Researcher: The target is an alkaline-shock protein from Chloroflexota, and the binder is a nanobody, each numbered sequentially along its chain.

Target: MDNYHRGIETRLVDDQIVIDLYVVIEYGTRISEVAQNVMECVKFNVEKALGMPVAEVNVHVQGLRVSNKG

Starting nanobody: EVQLVESGGGLVQAGGSLRLSCAASGFTGEIITMTWYRQAPGKEREWVAAINSGGETAYADSVKGRFTISRDNSKNTVYLQMNSLKPEDTAVYYCNVGQIATEGRMRRYWGQGTQVTVSS

Here is the predicted structure of the unmutated complex.
């Protein structure tokens, strides 16, 4: 029902936050740009919400998607 | 080879101001989200303020209205302007940044800290 829980996993390890992200990348997209934008969003918002440093953010590419727009 | 150098700390009277700087060097790309934390003796490290690459800012409730975070991307430097300082602001202030590693992981970097002491 809530797809966000399936794409983001958060663990507290030794009082440090570790986040795993599972993403599908649009075919032709630079993986480094997607990873940078997602990791920044996660670091910024999770640290803001929890007041604790994020020790790791890991991006797992699940697959590639071909855009339906030519 | 990545280095974060904090500066601008010192001793100041309550009600005074300080401006902290954190200069980042040795990166091959953009620094993502730069964050200030502080740690007072005997206490846990506390999140203070953050600024992302687009300039969006956030502050802890304890410092809102008194502290202002900003960044100069041309110098890879983040600043923390601290006004109306209180003895409770006494701490070592740490700069923290993220950098994308080649394997799809964010590497976290900390500076060594700068001491801020606010006397009553």
């Amino acid at each position: 029902m809530d797809n966000y829980h399936r794409g983001i996993e958060t663990r507290l390890v030794d009082d440090q936050i570790v986040i795993d992200l599972y993403v599908v990348i649009e075919y032709g997209t630079r993986i480094s740009e997607v990873a940078q934008n997602v990791m920044e969003c996660v670091k910024f918002n999770v640290e803001k919400a929890l007041g604790m440093p994020v020790a790791e953010v890991n991006v797992h590419v699940q697959g590639l998607r071909v855009s339906n727009k030519g | 080879e990545v280095q974060l150098v904090e500066s601008g700390g010192g001793l100041v009277q309550a009600g005074g101001s300080l401006r902290l700087s954190c200069a980042a060097s040795g990166f091959t790309g953009e620094i993502i989200t730069m964050t200030w934390y502080r740690q007072a003796p005997g206490k846990e490290r506390e999140w203070v303020a953050a600024i992302n690459s687009g300039g969006e800012t956030a502050y802890a409730d304890s410092v809102k209205g008194r502290f202002t975070i900003s960044r100069d991307n041309s110098k890879n430097t983040v600043y923390l302007q601290m006004n109306s300082l209180k003895p409770e602001d006494t701490a070592v202030y740490y700069c923290n940044v993220g950098q994308i590693a080649t394997e799809g992981r964010m590497r976290r970097y900390w500076g060594q800290g700068t001491q801020v002491t606010v006397s009553s």

Modeller: All structures and binding effects here are computational predictions, not experimental measurements.

Researcher: The first variant makes T57Y and A58W in CDR2 and I100S in CDR3. T57 grazes the target's F44, A58 rests on its K48, and I100 on its Q36 and M39. What happens?

Modeller: Predicted affinity decreases sharply, and no reliable pose emerges. Two large aromatics may crowd the target's helix, but the edits cannot be separated.

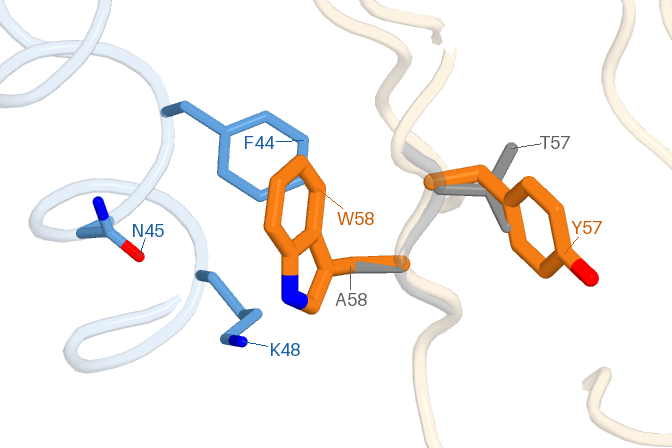
Binder edits A58W and T57Y overlaid on the earlier pose near target F44, N45 and K48, with old side chains gray, new ones orange and target residues blue. Dashes in these pictures mark polar contacts in a single prediction; the text counts only contacts that most of the models share.

Researcher: What about E30Y and T33I in CDR1, with N52E in CDR2? E30 touches target Q36, T33 hydrogen-bonds to E40 and touches K43 and F44, and N52 contacts E40 and F44.

Modeller: Computed binding drops steeply, again with the pose uncertain. Isoleucine lacks threonine's hydroxyl, and the new glutamate could repel target E40.

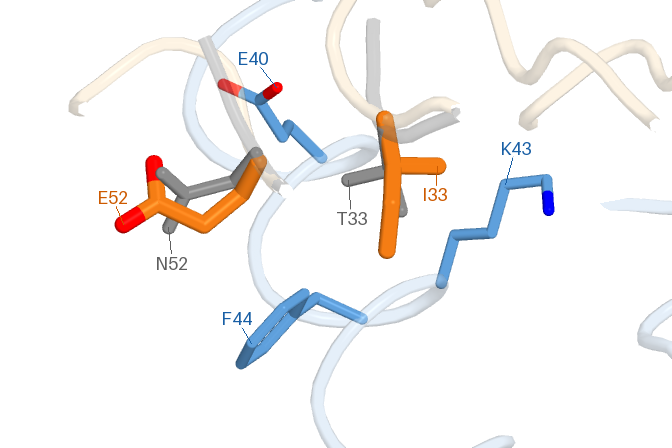
T33I and N52E overlaid on the earlier pose beside target E40, K43 and F44.

Researcher: And E103P alone? This CDR3 glutamate has no lasting contact with the target.

Modeller: It is expected to help greatly and is carried forward. Proline only brushes target S32, while binder R107 gains contacts with target E56 and N58, and T33 loses its bonds to E40. Proline may hold the loop in a shape suited to the target's strand; removing a negative charge could also matter.

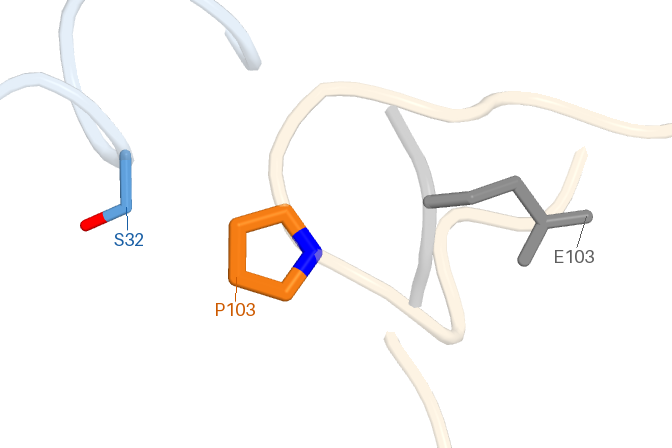
E103P near target S32, with the old binder overlaid on the new pose.

Researcher: Next come E56W in CDR2 and M106L in CDR3. Binder E56 lies against target F44. M106 touches target M39, K43, E56 and V57, pairing backbones with V57.

Modeller: The pair is expected to hurt badly and gives no trustworthy pose. Tryptophan may be too bulky beside F44, though this variant cannot assign blame.

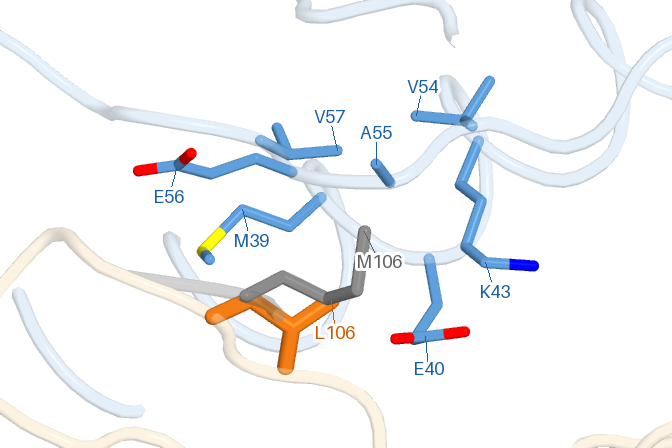
M106L among target M39, K43 and V57.

Researcher: How about I32L in CDR1, with G104F and R108S in CDR3? I32 touches target E40, and G104 pairs backbones with V59. R108 hydrogen-bonds to Q16 and both touches and pairs backbones with A55.

Modeller: Predicted affinity increases, making this the best design so far. L32 still touches E40. F104 keeps its backbone bond and nestles against target I31, A35, V59 and V61, while S108 adds hydrogen bonds to the V54 and A55 backbone. Covering that hydrophobic patch is a plausible gain, though the three edits share the credit.

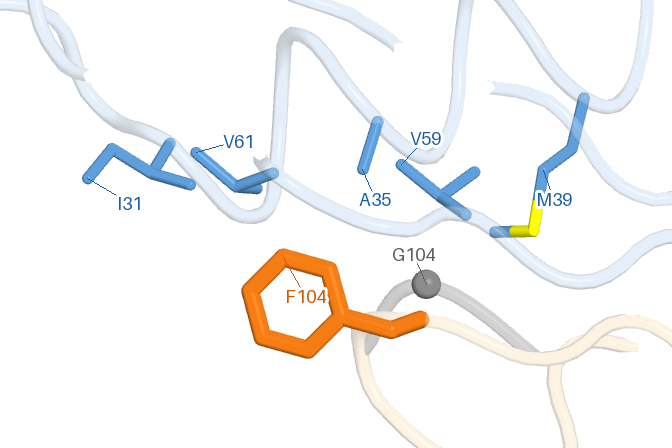
G104F beside target I31, A35, V59 and V61.

Researcher: Then I100Y, R105I and S108I, all in CDR3? I100 contacts target Q36, R105 skims M39, V57 and N58, and S108 has those bonds to V54 and A55.

Modeller: Computed binding goes down a long way. Y100 hydrogen-bonds to the Q36 backbone, and I105 touches target E56. I108 trades serine's side-chain bonds for contact with K43 and V54, perhaps forcing bulk into a tight, polar spot.

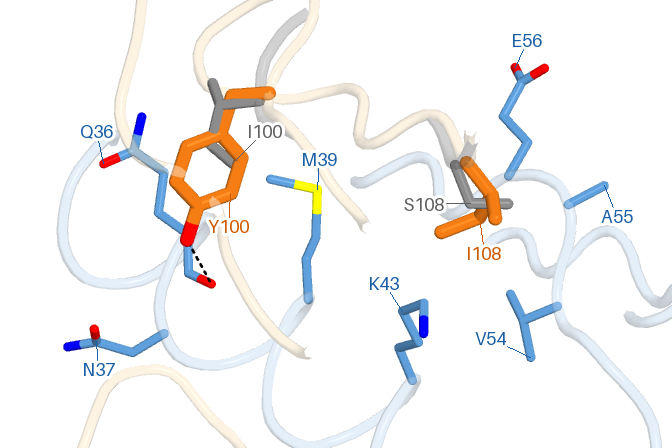
S108I and I100Y near target Q36, M39, K43, V54 and A55.

Researcher: What does F104Y do? The phenylalanine covers target I31, A35, V59 and V61.

Modeller: Predicted affinity barely moves, so F104 stays. Tyrosine makes the same contacts, suggesting that the ring does the work and the hydroxyl adds little.

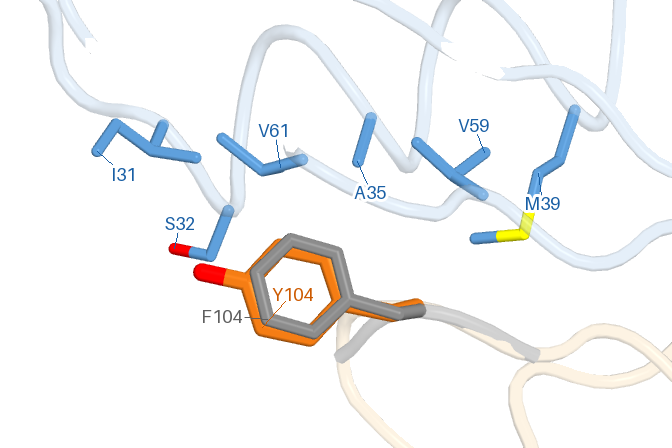
F104Y against target I31, A35, V59 and V61.

Researcher: Consider S53T in CDR2, with F104M and M106K. S53 hydrogen-bonds twice to target E40, F104 covers the hydrophobic patch, and M106 lies against M39, K43, E56 and V57.

Modeller: These are expected to hurt considerably. T53 keeps only its backbone bond, M104 retains the patch, and K106 loses packing against target E56 and V57. A positive charge beside target M39 and K43 is a likely cost.

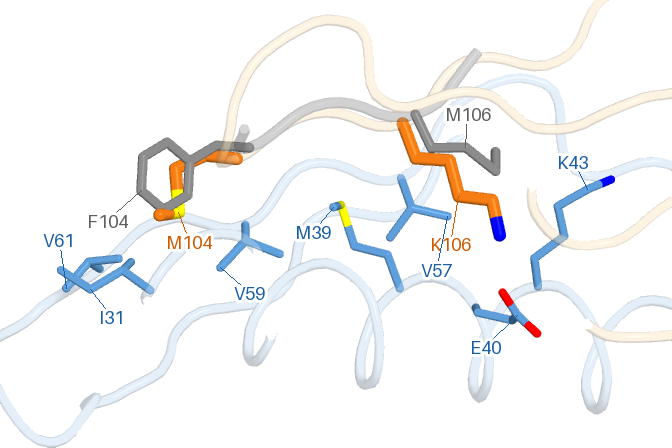
F104M and M106K near target I31, M39, K43, V57 and V59.

Researcher: What of E30V, I51S in CDR2 and G98D in CDR3? The old residues only graze target Q36, F44 and K43, respectively.

Modeller: Computed binding goes down. V30 has no steady contact, and S51 still grazes F44. D98 forms a salt bridge with K43, but binder T35 and W47 lose contacts with target E47. The aspartate may disturb that polar cluster.

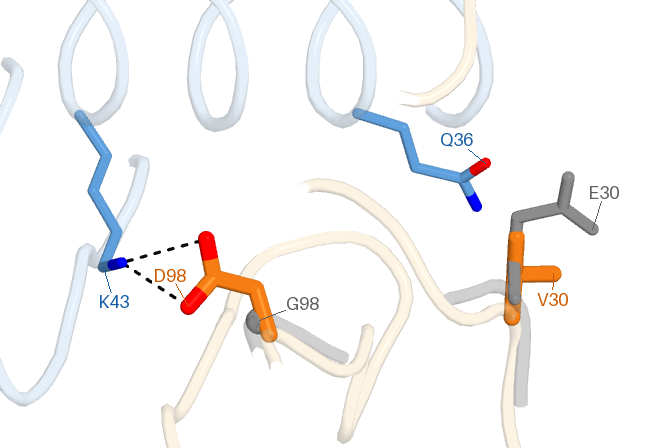
G98D and E30V near target K43 and Q36.

Researcher: And I51T by itself, where isoleucine hardly reaches target F44?

Modeller: Predicted affinity holds level, and I51 stays. Threonine is just as marginal a contact, so this position probably contributes little directly.

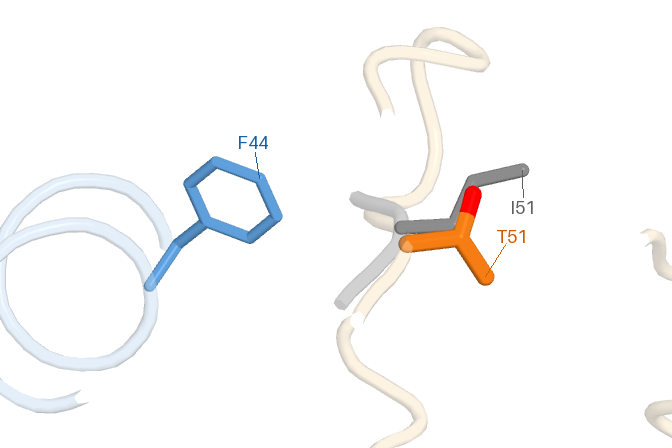
I51T near target F44.

Researcher: Now A50V in CDR2, with G98D and S108G. A50 sits against target F44, G98 skims K43, and S108 bonds to V54 and A55.

Modeller: The decrease in predicted affinity is large. V50 still meets F44, and G108 keeps only the backbone pairing. D98 again bridges to K43 while binder T35 loses target E47. Crowding at 50, the aspartate and the missing hydroxyl could each contribute.

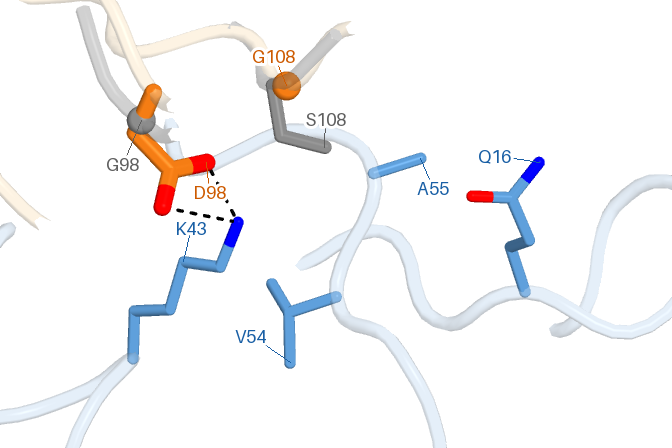
S108G and G98D near target K43, V54 and A55.

Researcher: What about S53R with I100L? S53 hydrogen-bonds to target E40, and I100 touches Q36.

Modeller: Together they are expected to help, giving a new best design so far. R53 keeps the backbone bond, forms a salt bridge with E40 and hydrogen-bonds to N37. L100 still touches Q36, and binder S108 gains a bond to target K43. The charge pairing may explain it, though neither edit is isolated.

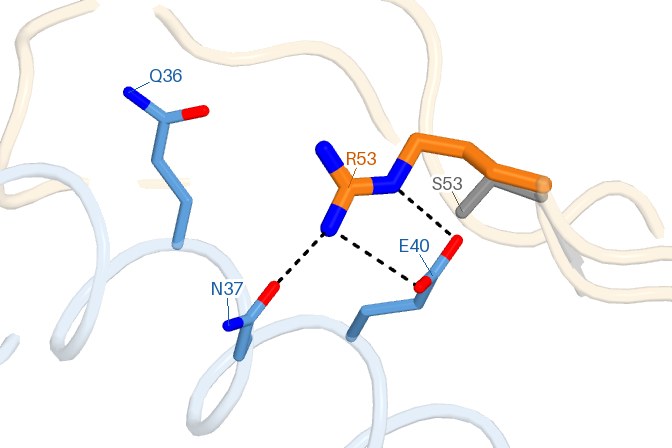
S53R beside target Q36, N37 and E40.

Researcher: Does I51S alone change anything? I51 still just brushes target F44.

Modeller: Computed binding is essentially unchanged, and the edit is not kept. Serine brushes F44 too. This suggests the earlier loss with I51S owed more to E30V or G98D.

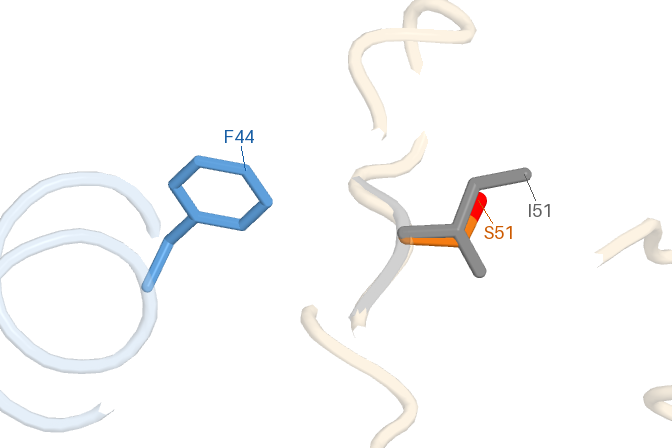
I51S near target F44.

Researcher: Next are E30H and, in CDR3, R107T. E30 grazes target Q36, and R107 forms a salt bridge with target E56.

Modeller: They are expected to make little difference, so neither is adopted. H30 remains peripheral, and T107 only skims target A55 and E56. The salt bridge appears dispensable.

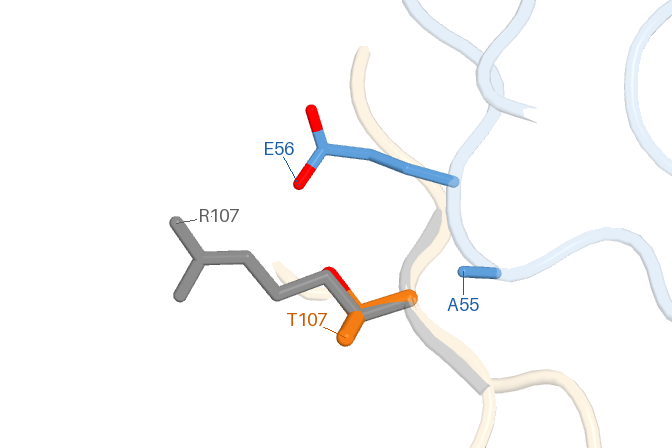
R107T beside target A55 and E56.

Researcher: And N52L with M106L? N52 touches target E40 and F44, while M106 contacts M39, K43, E56 and V57.

Modeller: Predicted affinity stays about the same, as does the best design so far. L52 keeps both partners, and L106 retains M39, K43 and the V57 backbone bond. Leucine seems acceptable at 106, pointing to E56W as the likelier problem earlier.

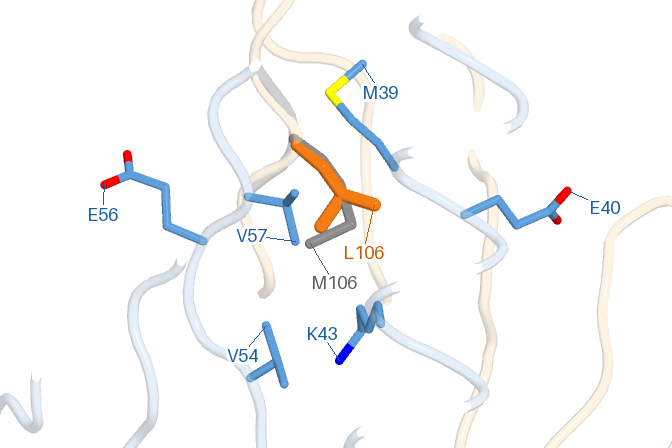
M106L near target M39, K43, E56 and V57.

Researcher: How do A50S and M106W fare? A50 rests on target F44, and M106 has those same four partners.

Modeller: Computed binding falls markedly. S50 still touches F44 and W106 adds A55, but binder T33 and R53 lose contacts with target E40. Tryptophan may wedge the surfaces apart, or serine may be too polar against F44.

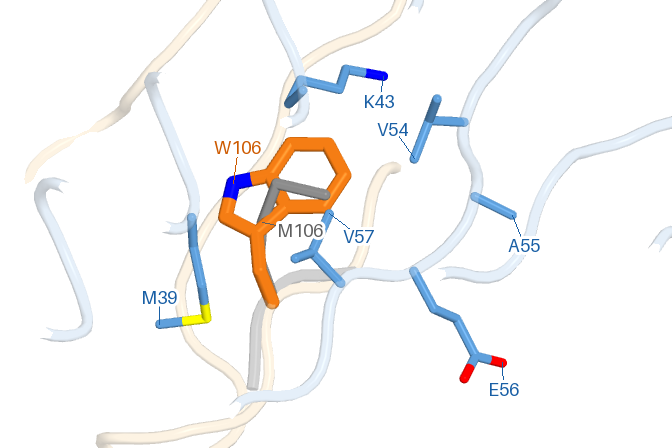
M106W among target M39, K43, A55, E56 and V57.

Researcher: What about A58M and S108F? A58 touches target F44 and K48, and S108 hydrogen-bonds to K43, V54 and A55.

Modeller: Predicted affinity decreases heavily. M58 keeps its partners. F108 touches more of the target but loses all those hydrogen bonds, even the backbone pairing with A55. The ring probably pushes the strands apart.

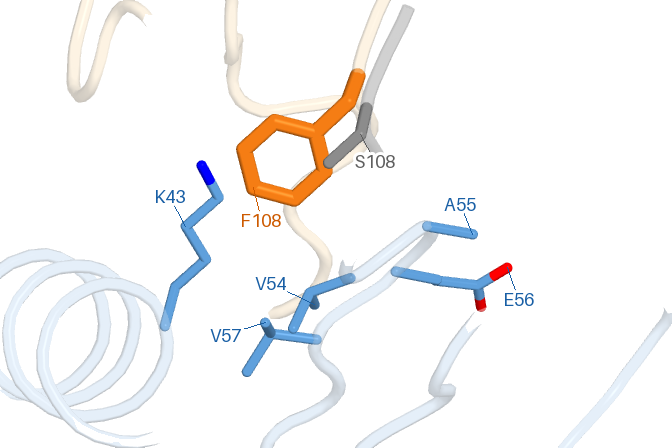
S108F against target K43, V54, A55, E56 and V57.

Researcher: Suppose we make R53S, L100A and S108A. R53 engages target N37 and E40, L100 touches Q36, and S108 bonds to K43, V54 and A55.

Modeller: Computed binding is much the same, and nothing is carried forward. S53 hydrogen-bonds to E40, A100 still reaches Q36, and A108 keeps the contact and backbone pairing with A55. Small size at 108 seems to matter more than the hydroxyl, and R53's salt bridge looks optional.

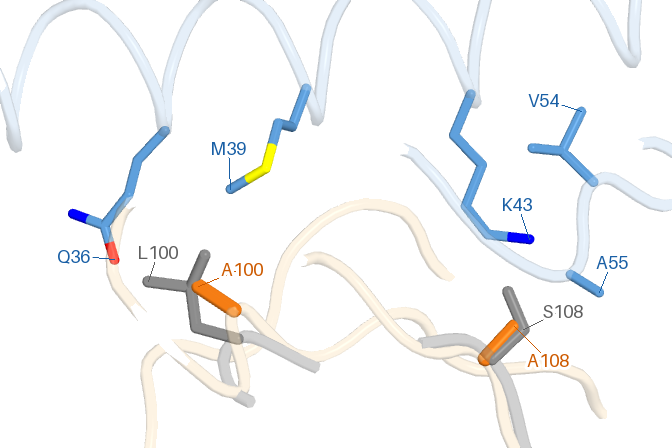
S108A and L100A near target Q36, K43, V54 and A55.

Researcher: And R53N, R107S and S108M? R53 and R107 form salt bridges with target E40 and E56, and S108 bonds to K43, V54 and A55.

Modeller: This set is expected to hurt a great deal. N53 and S107 make only glancing contacts, while M108 presses against K43, V54 and A55. Each salt bridge was lost before with little effect, so bulk at 108 or the lost backbone bond at 53 is the likelier cause.

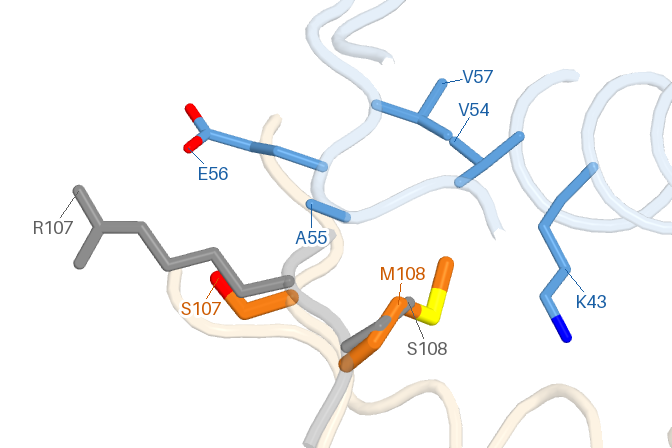
S108M and R107S near target K43, V54, A55 and E56.

Researcher: Which design is best overall?

Modeller: The one carrying I32L, S53R, I100L, E103P, G104F and R108S. Its predicted affinity is far above the starting design's, and its modelled interface is confident.

Final nanobody: EVQLVESGGGLVQAGGSLRLSCAASGFTGEILTMTWYRQAPGKEREWVAAINRGGETAYADSVKGRFTISRDNSKNTVYLQMNSLKPEDTAVYYCNVGQLATPFRMRSYWGQGTQVTVSS

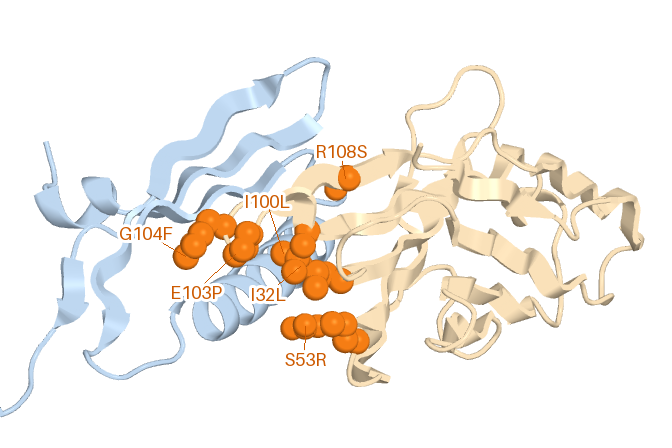
The final complex, with the target pale blue, the binder pale orange and changed side chains as orange spheres.

Researcher: What does this target want from a binder?

Modeller: The predictions favor a CDR3 that pairs its backbone, at 104, 106 and 108, with target V59, V57 and A55. They favor proline at 103, the only gain traced to a single edit, an aromatic ring at 104, methionine or leucine at 106, and serine or alanine at 108.

Along the target's helix, they favor keeping binder T33 and an arginine or serine at 53 near E40, N96 near K43, T35 and Y37 bonded to E47, and alanines at 50 and 58 against F44. Binder positions 51 and 107 appear tolerant.

They disfavor bulk or glycine at 108, lysine or tryptophan at 106, aspartate at 98 and large aromatics at binder 56 to 58, although each of these appears only alongside other edits. Extra contacts do not seem to pay when they cost existing hydrogen bonds.